The target, a DUF4258 domain-containing protein or one domain of it: MNIRLSNHALHRANDRGIRREDIELTIREAEEIIEVKFGRKAAFRQFGDKFLVVIFEEQKDEIVVVTELKVDKERLKRYGFSRI

The starting binder, a nanobody (VHH): EVQVVESGGGLVQPGGSLRLSCAASGFSLSDGDIAVGWYRQAPGNQHERVAIISFDGSTQYPDSVKGRFTISRDNAKNTGYLQMNSLKSEDTAVYYCATGDEISFYTGVLYWGQGTQVTVSS

The predicted pose of the binder on its target:
């Protein structure tokens, strides 16, 4: 299934120095995926001492990345994931 | 400790105005990823979102308050605001400030204040 960044997600990735390949890897090899509000899902994956969290929407033929954020473990603990 | 504290609630007549404040401490609204939201709950009802302002300044409102409520933020004062005009009895509720980063607003795991009462009555 193809992964596409929304315009917002692309802009945020550029602003925050987050690589597209790390966003895609976070979805494909997530440590955990949970359902979140507005019909979306959240995935996270560790990269060094930080964690990339990706919000995405599953559409019929693609996954659309809504937004992403690189955070430390303290912020990650607040998102409601169980596998931290 | 991360905290948000609401203020500015009170009793007001229909057609009146109030300005609510949401003072943040333990984190900075200037961190670039932080959004501020206002929610309300009347007795017997679920929480209703009434305004969100994103880190980039964009705002969203439900139809029930659009044109009457204005959310804003002053990052230098670490404070969010809700200007409520043309108040109606239906606006009577406890108003809660909620803050979080962009992820938190999707997960629903936000920092909430304790609420401030707004009563619109003759």
């Amino acid at each position: 299934m193809n992964i596409r960044l929304s315009n917002h997600a692309l802009h945020r990735a550029n602003d925050r120095g987050i690589r597209r390949e790390d966003i895609e890897l976070t979805i494909r090899e997530a440590e955990e995926i949970i359902e979140v509000k507005f019909g979306r899902k959240a995935a996270f994956r560790q990269f060094g001492d930080k964690f990339l969290v990706v919000i995405f929407e599953e559409q019929k033929d693609e996954i659309v990345v809504v937004t992403e954020l690189k955070v430390d473990k303290e912020r990650l603990k607040r998102y409601g994931f169980s596998r931290i | 400790e991360v905290q948000v504290v609401e203020s500015g609630g009170g009793l007001v007549q229909p057609g009146g105005s109030l300005r609510l404040s949401c003072a943040a401490s333990g984190f900075s609204l200037s961190d670039g990823d932080i959004a501020v939201g206002w929610y309300r709950q009347a007795p017997g009802n679920q929480h209703e979102r009434v305004a969100i302002i994103s880190f980039d300044g964009s705002t969203q409102y439900p139809d029930s308050v659009k044109g009457r409520f204005t959310i804003s933020r002053d990052n230098a004062k670490n404070t969010g605001y809700l200007q409520m005009n043309s108040l109606k009895s239906e606006d009577t509720a406890v108003y809660y400030c909620a803050t979080g980063d962009e992820i938190s607003f999707y997960t629903g795991v936000l920092y909430w204040g304790q609420g401030t009462q707004v009563t619109v009555s003759s």

The site on the target combined a largely hydrophobic strand surface (Val36, Val53, Ile55, Thr67, Leu69) with helices bearing His8, Arg12, Arg16, Arg75 and Tyr79. The starting binder engaged it mainly through CDR3, whose Ile103 lay against target Val53, Ile55, Leu69 and Tyr79. Binder Asp33 and Asp101 formed salt bridges with target Arg16 and Arg75, respectively.

All structures and binding outcomes were computed rather than measured. Residues are numbered sequentially along each chain, not by an antibody scheme, and every substitution was in the binder.

## Round 1

Leu29Phe produced essentially no change in predicted binding. Neither side chain at this CDR1 position made a lasting target contact, and the starting design remained the current lead.

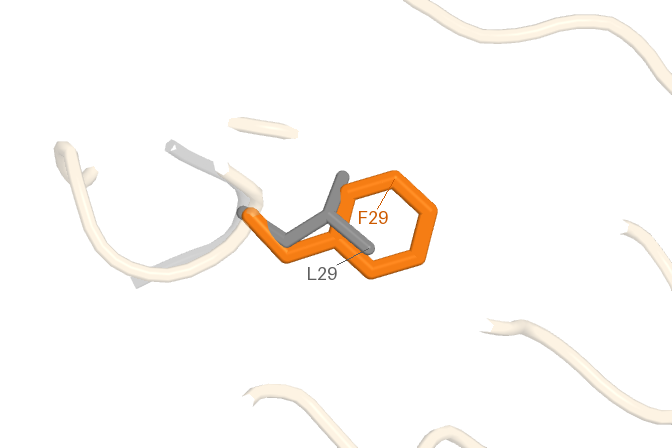
Leu29Phe, with the old side chain in gray and the new in orange; target residues, blue in other close-ups, are too distant to appear. Each close-up shows one of several predicted models, with close polar atoms joined by dashes; the discussion ignores those that don't recur across predictions.

## Round 2

With Phe55Ser + Gln60Glu, predicted affinity stayed flat. In CDR2, Ser55 replaced a glancing contact with target Arg12 by a hydrogen bond, while position 60 had no stable contact in either form. Neither substitution was kept.

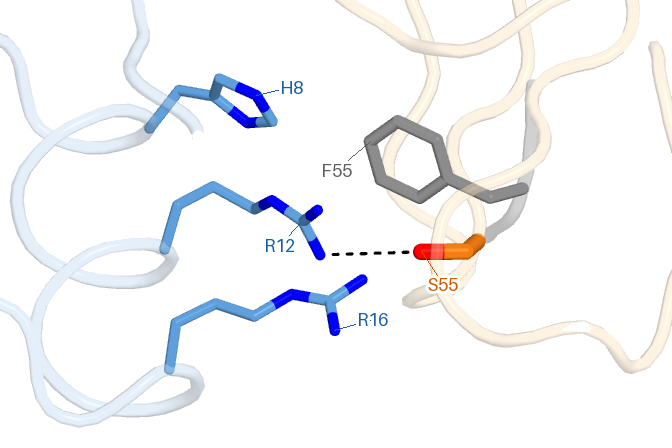
Phe55Ser with target His8, Arg12 and Arg16.

## Round 3

Val36Ile was computed to leave binding about the same. This CDR1 position did not engage the target before or after, and the substitution was dropped.

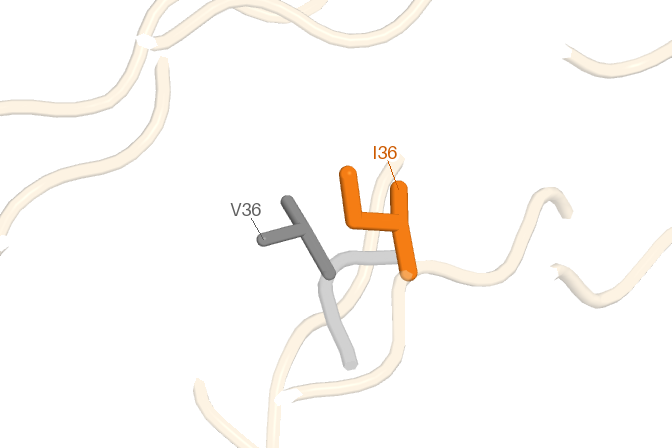
Binder Val36Ile, with no target residue near enough to draw.

## Round 4

Against the current lead, Asp33Arg was predicted to lose on binding. It replaced the salt bridge to target Arg16 with a positive charge near both Arg12 and Arg16, making repulsion a likely cause. Asp33 was retained.

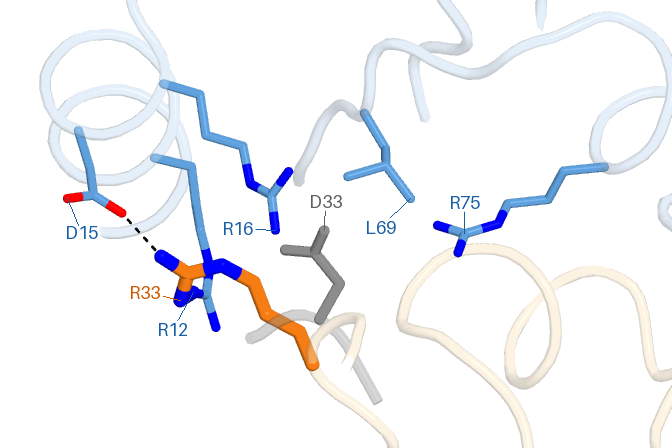
Asp33Arg with target Arg12, Asp15, Arg16, Leu69 and Arg75.

## Round 5

In the model, Leu29Phe + Ile103Tyr + Val109Tyr appeared to improve binding, and this variant became the current lead. Tyr103 kept the contacts with target Val53, Ile55 and Tyr79, exchanged Leu69 for Ala42, and hydrogen-bonded to the Tyr79 backbone. Tyr109 lay against target Val36, whereas valine had met Arg78. The binder also shifted, and its Tyr106 left target Val36 and engaged His8 and Arg40.

Phe29 again made no stable contact and had been neutral alone. The tyrosines, which offer both a packing surface and a hydroxyl, were thus the likelier contributors, though their effects were not separated.

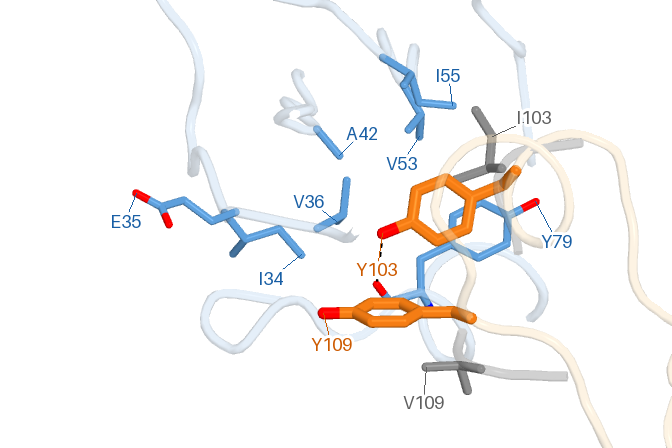
Ile103Tyr + Val109Tyr with target Val36, Ala42, Val53, Ile55 and Tyr79.

## Round 6

Asp31Glu increased predicted binding and was carried forward. In CDR1, Asp31 had only grazed target Arg75, whereas Glu31 formed a salt bridge with target Arg78. The extra methylene probably gave the carboxylate the necessary reach.

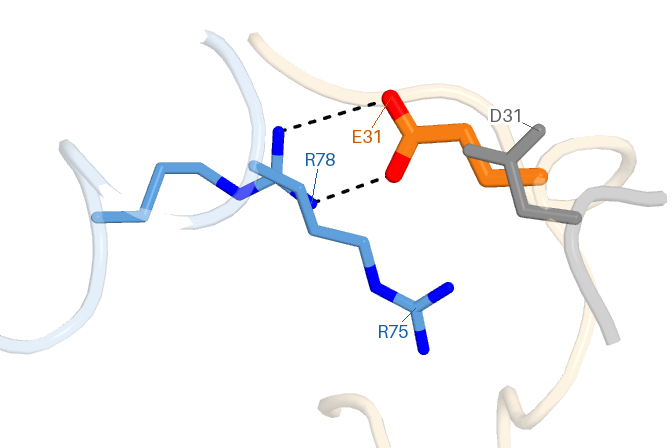
Asp31Glu with target Arg75 and Arg78.

## Round 7

With Ser58Glu + Leu110Asp, predicted affinity rose, and both entered the current lead. Unlike serine, Glu58 hydrogen-bonded to target His8 and rested against His11, while position 110 remained out of steady contact. Binder Ser54 gained a hydrogen bond and Asp56 a salt bridge to target Arg12, although Asp56 also approached the like-charged target Asp15.

The salt bridges of binder Glu31, Asp33 and Asp101 were lost. Closer engagement of CDR2 may have outweighed this, but neither substitution was tested alone.

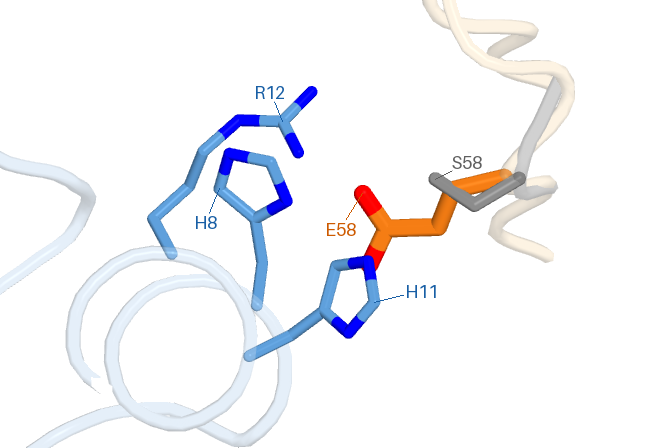
Ser58Glu with target His8, His11 and Arg12, the old binder superposed on the new pose.

## Round 8

Tyr103Val + Thr107Met gave much weaker computed binding and was discarded. Val103 kept hydrophobic contacts but lost the hydrogen bond to the target Tyr79 backbone. Met107 reached target Ile34, Tyr79 and Phe81 but lacked threonine's main-chain pairing with Lys37. The binder shifted and lost several CDR2 contacts, for which the new packing apparently did not compensate.

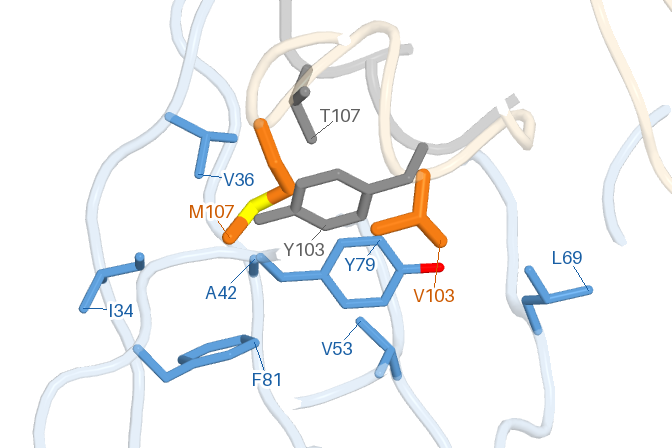
Tyr103Val + Thr107Met with target Ile34, Val36, Val53, Tyr79 and Phe81.

## Round 9

Against the current lead, Asp56Trp + Tyr106Ser + Tyr109Glu was predicted to lose heavily on binding. Trp56 gave up the salt bridge to target Arg12. Ser106 kept the backbone hydrogen bond to target Arg40 but no longer reached His8, Val66 or Thr67. Glu109 lost target Val36 and only brushed Lys37. With three positions disrupted and the pose altered, no single cause could be assigned, and none of the substitutions was kept.

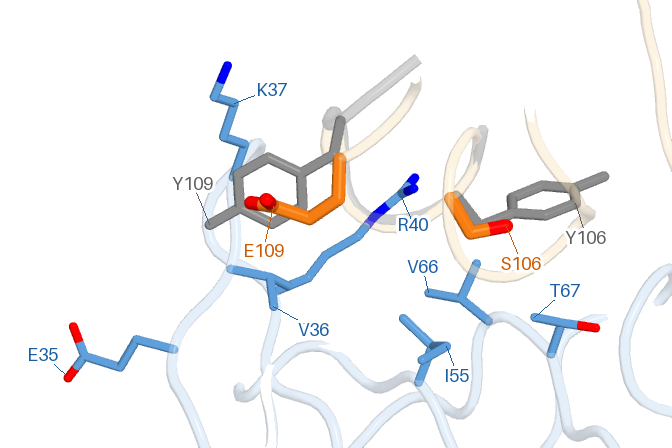
Tyr106Ser + Tyr109Glu with target Val36, Lys37, Arg40, Val66 and Thr67.

## Round 10

In the model, Glu58Ser + Tyr103Phe appeared to leave binding far worse, and the lead stood. The complex could not be placed reliably, so its contacts were unknown. Removing the groups that had hydrogen-bonded to target His8 and the Tyr79 backbone was one possible explanation.

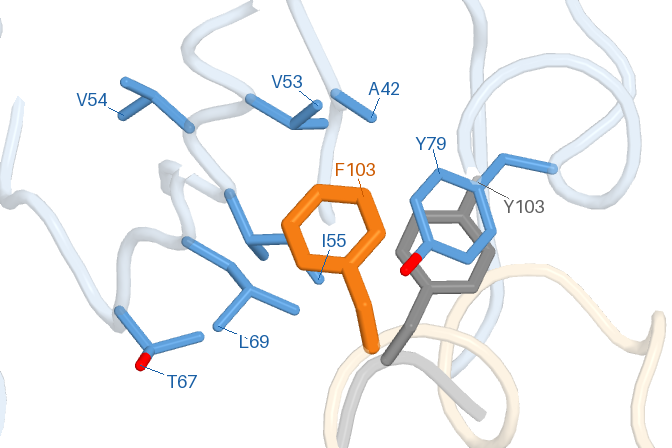
Tyr103Phe with target Ala42, Val53, Ile55 and Tyr79.

## Round 11

Tyr106Val decreased predicted binding and was not adopted. Valine preserved the backbone hydrogen bond to target Arg40 and touched Ile55 and Thr67, but lost His8 and Val66. Binder Ser54 and Asp56 also lost their bonds to target Arg12. This single substitution suggested that a small hydrophobic group could not replace tyrosine's reach and hydrogen bonding.

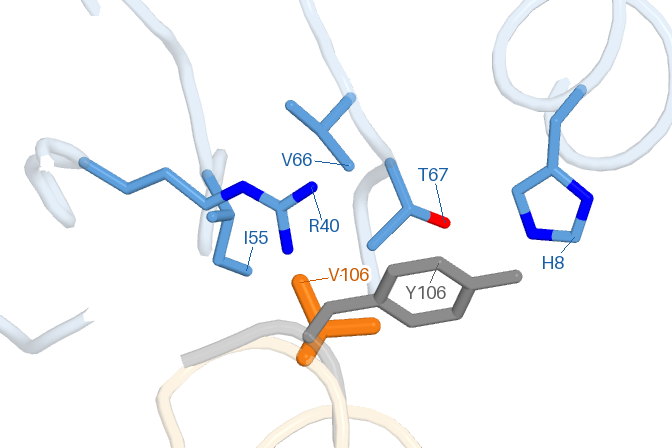
Tyr106Val with target His8, Arg40, Ile55, Val66 and Thr67.

## Round 12

With Tyr106Asp, predicted affinity fell sharply, and Tyr106 was retained. No reliable pose emerged to explain the loss, although a short, charged side chain would plausibly fit poorly where the ring had covered target Val66 and Thr67.

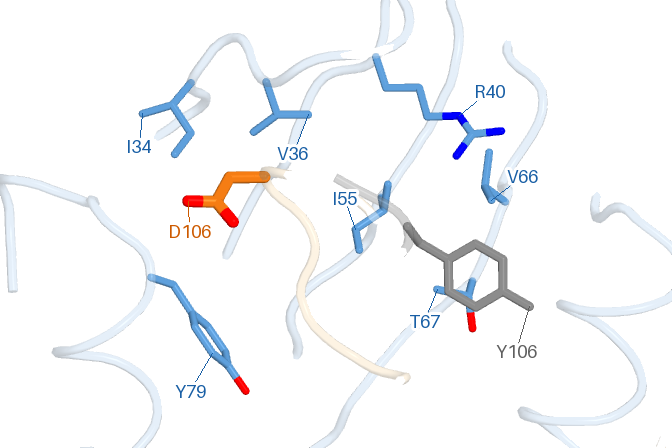
Tyr106Asp superposed on the earlier pose, with target Arg40, Ile55, Val66 and Thr67.

## Round 13

Glu102Asp + Tyr103Asp + Thr107Ala gave much weaker computed binding and was rejected. The variant had no dependable pose. In the lead, Glu102 formed salt bridges with target Arg12 and Arg16, while Tyr103 and Thr107 covered hydrophobic strand residues. Shortening all three and adding a charge at 103 may have undermined both kinds of interaction.

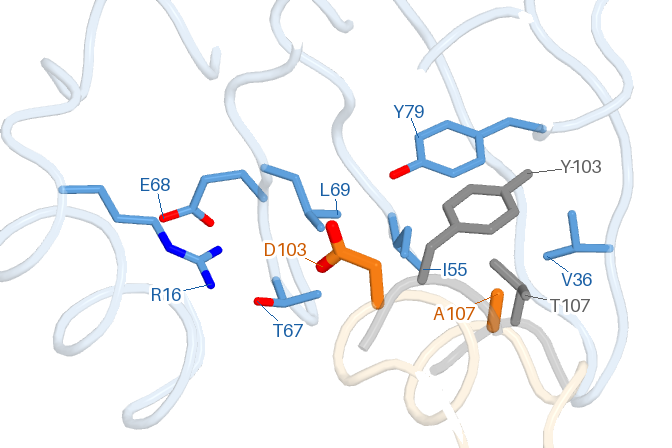
Tyr103Asp + Thr107Ala superposed on the earlier pose, with target Val36, Ile55, Leu69 and Tyr79.

## Round 14

Glu58Asp + Tyr106Arg was predicted to fall far behind the current lead on binding and was dropped. Arg106 reproduced tyrosine's contacts with target His8, Thr67 and Arg40, but not Val66. The shorter Asp58 lost target His8 and His11, and binder Ser54 and Gln60 lost hydrogen bonds to target Arg12 and His8, respectively. A loosened CDR2 or added positive charge at a basic site could each have contributed.

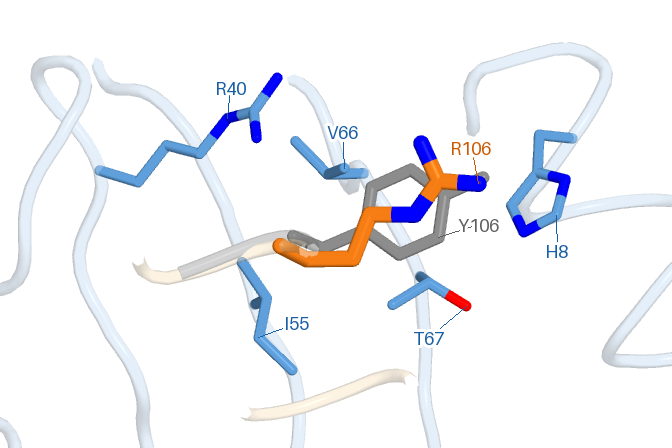
Tyr106Arg with target His8, Arg40, Val66 and Thr67.

## Round 15

In the model, Ser54Gly + Glu58Asp + Tyr103Met appeared to impair binding greatly, leaving the lead unchanged. Gly54 lost the hydrogen bond to target Arg12, and Asp58 held target His8 but not His11. In a shifted pose, Met103 spread onto target Thr67, Glu68 and Leu69 but lacked the bond to the Tyr79 backbone. Broader packing apparently did not offset these losses.

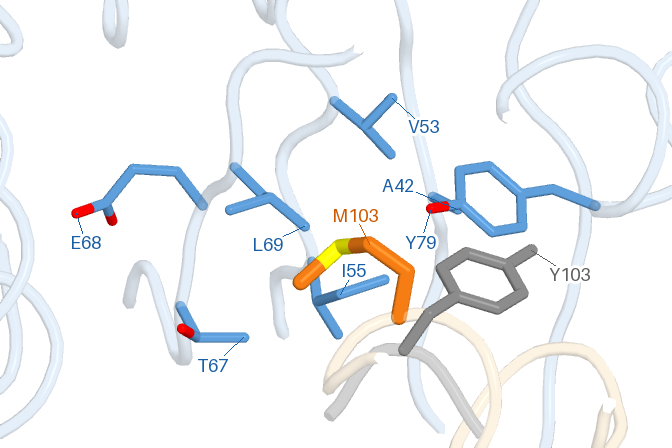
Tyr103Met with target Val53, Ile55, Thr67, Glu68, Leu69 and Tyr79.

## Round 16

Glu58Ser + Tyr103Ile + Tyr109Val, which restored three starting residues, caused a large decrease in predicted binding and was not kept. Ser58 disengaged, Ile103 regained target Leu69 but lost the hydrogen bond to Tyr79, and Val109 moved from target Val36 and Lys37 to Arg78 and Tyr79. The binder shifted and its CDR2 bonds to target Arg12 broke, supporting the joint value of the three replaced residues.

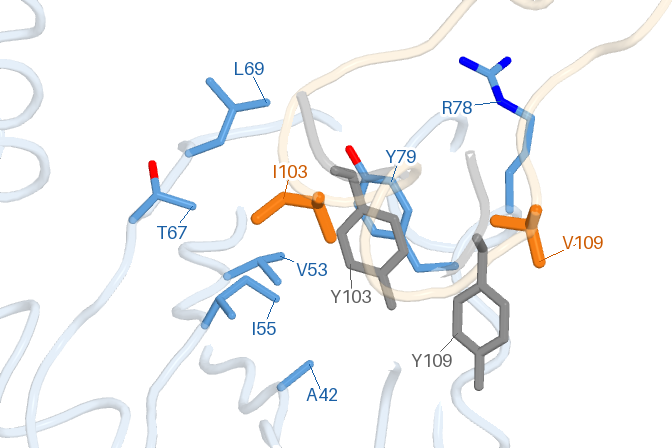
Tyr103Ile + Tyr109Val with target Val53, Ile55, Leu69, Arg78 and Tyr79.

## Round 17

With Phe55Tyr + Tyr106Trp + Tyr109Arg, predicted affinity dropped steeply, and the lead was retained. Position 55 still lay against target Arg12. Trp106 preserved tyrosine's packing but not its hydrogen bond to target His8. Arg109 left target Val36 and Lys37 for a hydrogen bond to the Arg78 backbone. Either CDR3 change may have mattered, as may the contacts lost by binder Glu58 and Gln60.

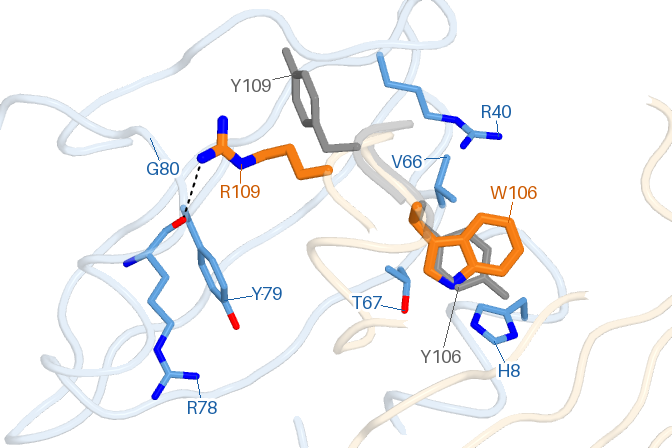
Tyr106Trp + Tyr109Arg with target His8, Val66, Thr67 and Arg78.

## Round 18

Asp33Tyr + Thr107Ile + Gly108Trp gave much weaker computed binding and was discarded. In the lead, Asp33 skimmed target Leu69 and Arg75, Thr107 paired with the target Lys37 backbone, and Gly108 lay lightly against target Lys37 and Phe38. Bulkier residues may have disrupted this fit, but the variant's pose was too uncertain to tell.

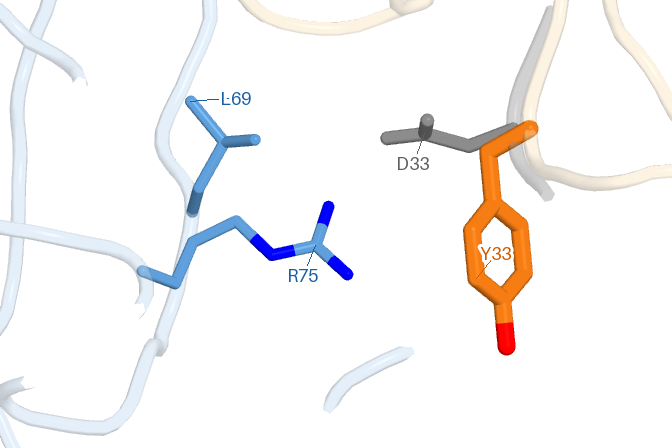
Asp33Tyr superposed on the earlier pose, with target Leu69 and Arg75.

## Round 19

Against the current lead, Asp56Tyr + Gly108Met was predicted to lose on binding by a wide margin and was not adopted. Tyr56 lay along target His8, His11, Arg12 and Asp15 and hydrogen-bonded to Asp15, but forfeited the Arg12 salt bridge. Binder Ser54 and Gln60 also lost their hydrogen bonds. Met108, like glycine, made only marginal contact, so any cost of replacing glycine was not evident from the contacts.

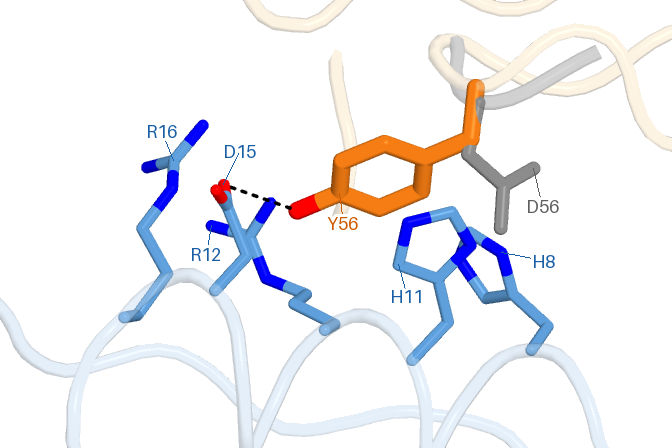
Asp56Tyr with target His8, His11, Arg12 and Asp15, the old binder superposed on the new pose.

## Final design and target preferences

The best design was the lead from round 7, carrying Leu29Phe + Asp31Glu + Ser58Glu + Ile103Tyr + Val109Tyr + Leu110Asp. Its interface was modelled with confidence, and it was predicted to bind far better than the starting nanobody.

Final sequence: EVQVVESGGGLVQPGGSLRLSCAASGFSFSEGDIAVGWYRQAPGNQHERVAIISFDGETQYPDSVKGRFTISRDNAKNTGYLQMNSLKSEDTAVYYCATGDEYSFYTGYDYWGQGTQVTVSS

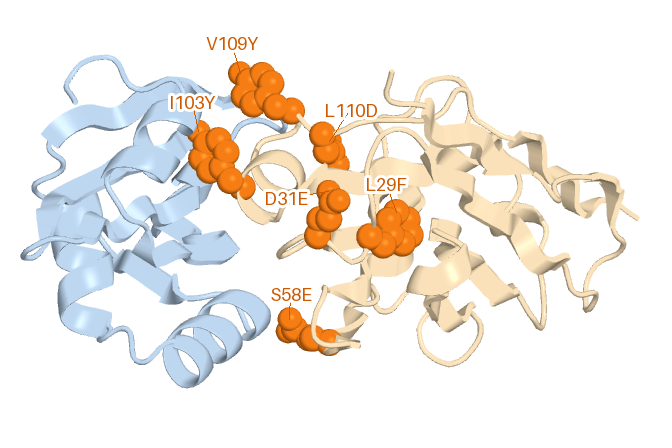
The final complex, with the target in pale blue, the binder in pale orange and side chains differing from the start as orange spheres.

The predictions favored a CDR3 that covered the target's hydrophobic strands while also forming hydrogen bonds. The clearest case was binder Tyr106, spanning target His8, Val66 and Thr67, where valine and aspartate were each detrimental alone. Combined substitutions supported Tyr103 against target Val53, Ile55 and Tyr79, and Thr107 and Tyr109 along target Val36 and Lys37.

Facing the basic helices, the predictions favored acidic and polar binder residues: Ser54, Asp56 and Glu102 around target Arg12, and Glu58 and Gln60 at target His8, although their individual contributions were not isolated. Glutamate was preferred to aspartate at binder position 31, even though its salt bridge did not persist.

The predictions argued against arginine at binder position 33 and small residues at 106. Every variant that replaced one of the interface tyrosines at 103, 106 or 109, shortened Glu58, enlarged Gly108 or put an aromatic residue at 56 also had weaker predicted binding, mostly in combination with other changes. Extra packing was not favored when it came at the expense of the existing hydrogen bonds and salt bridges.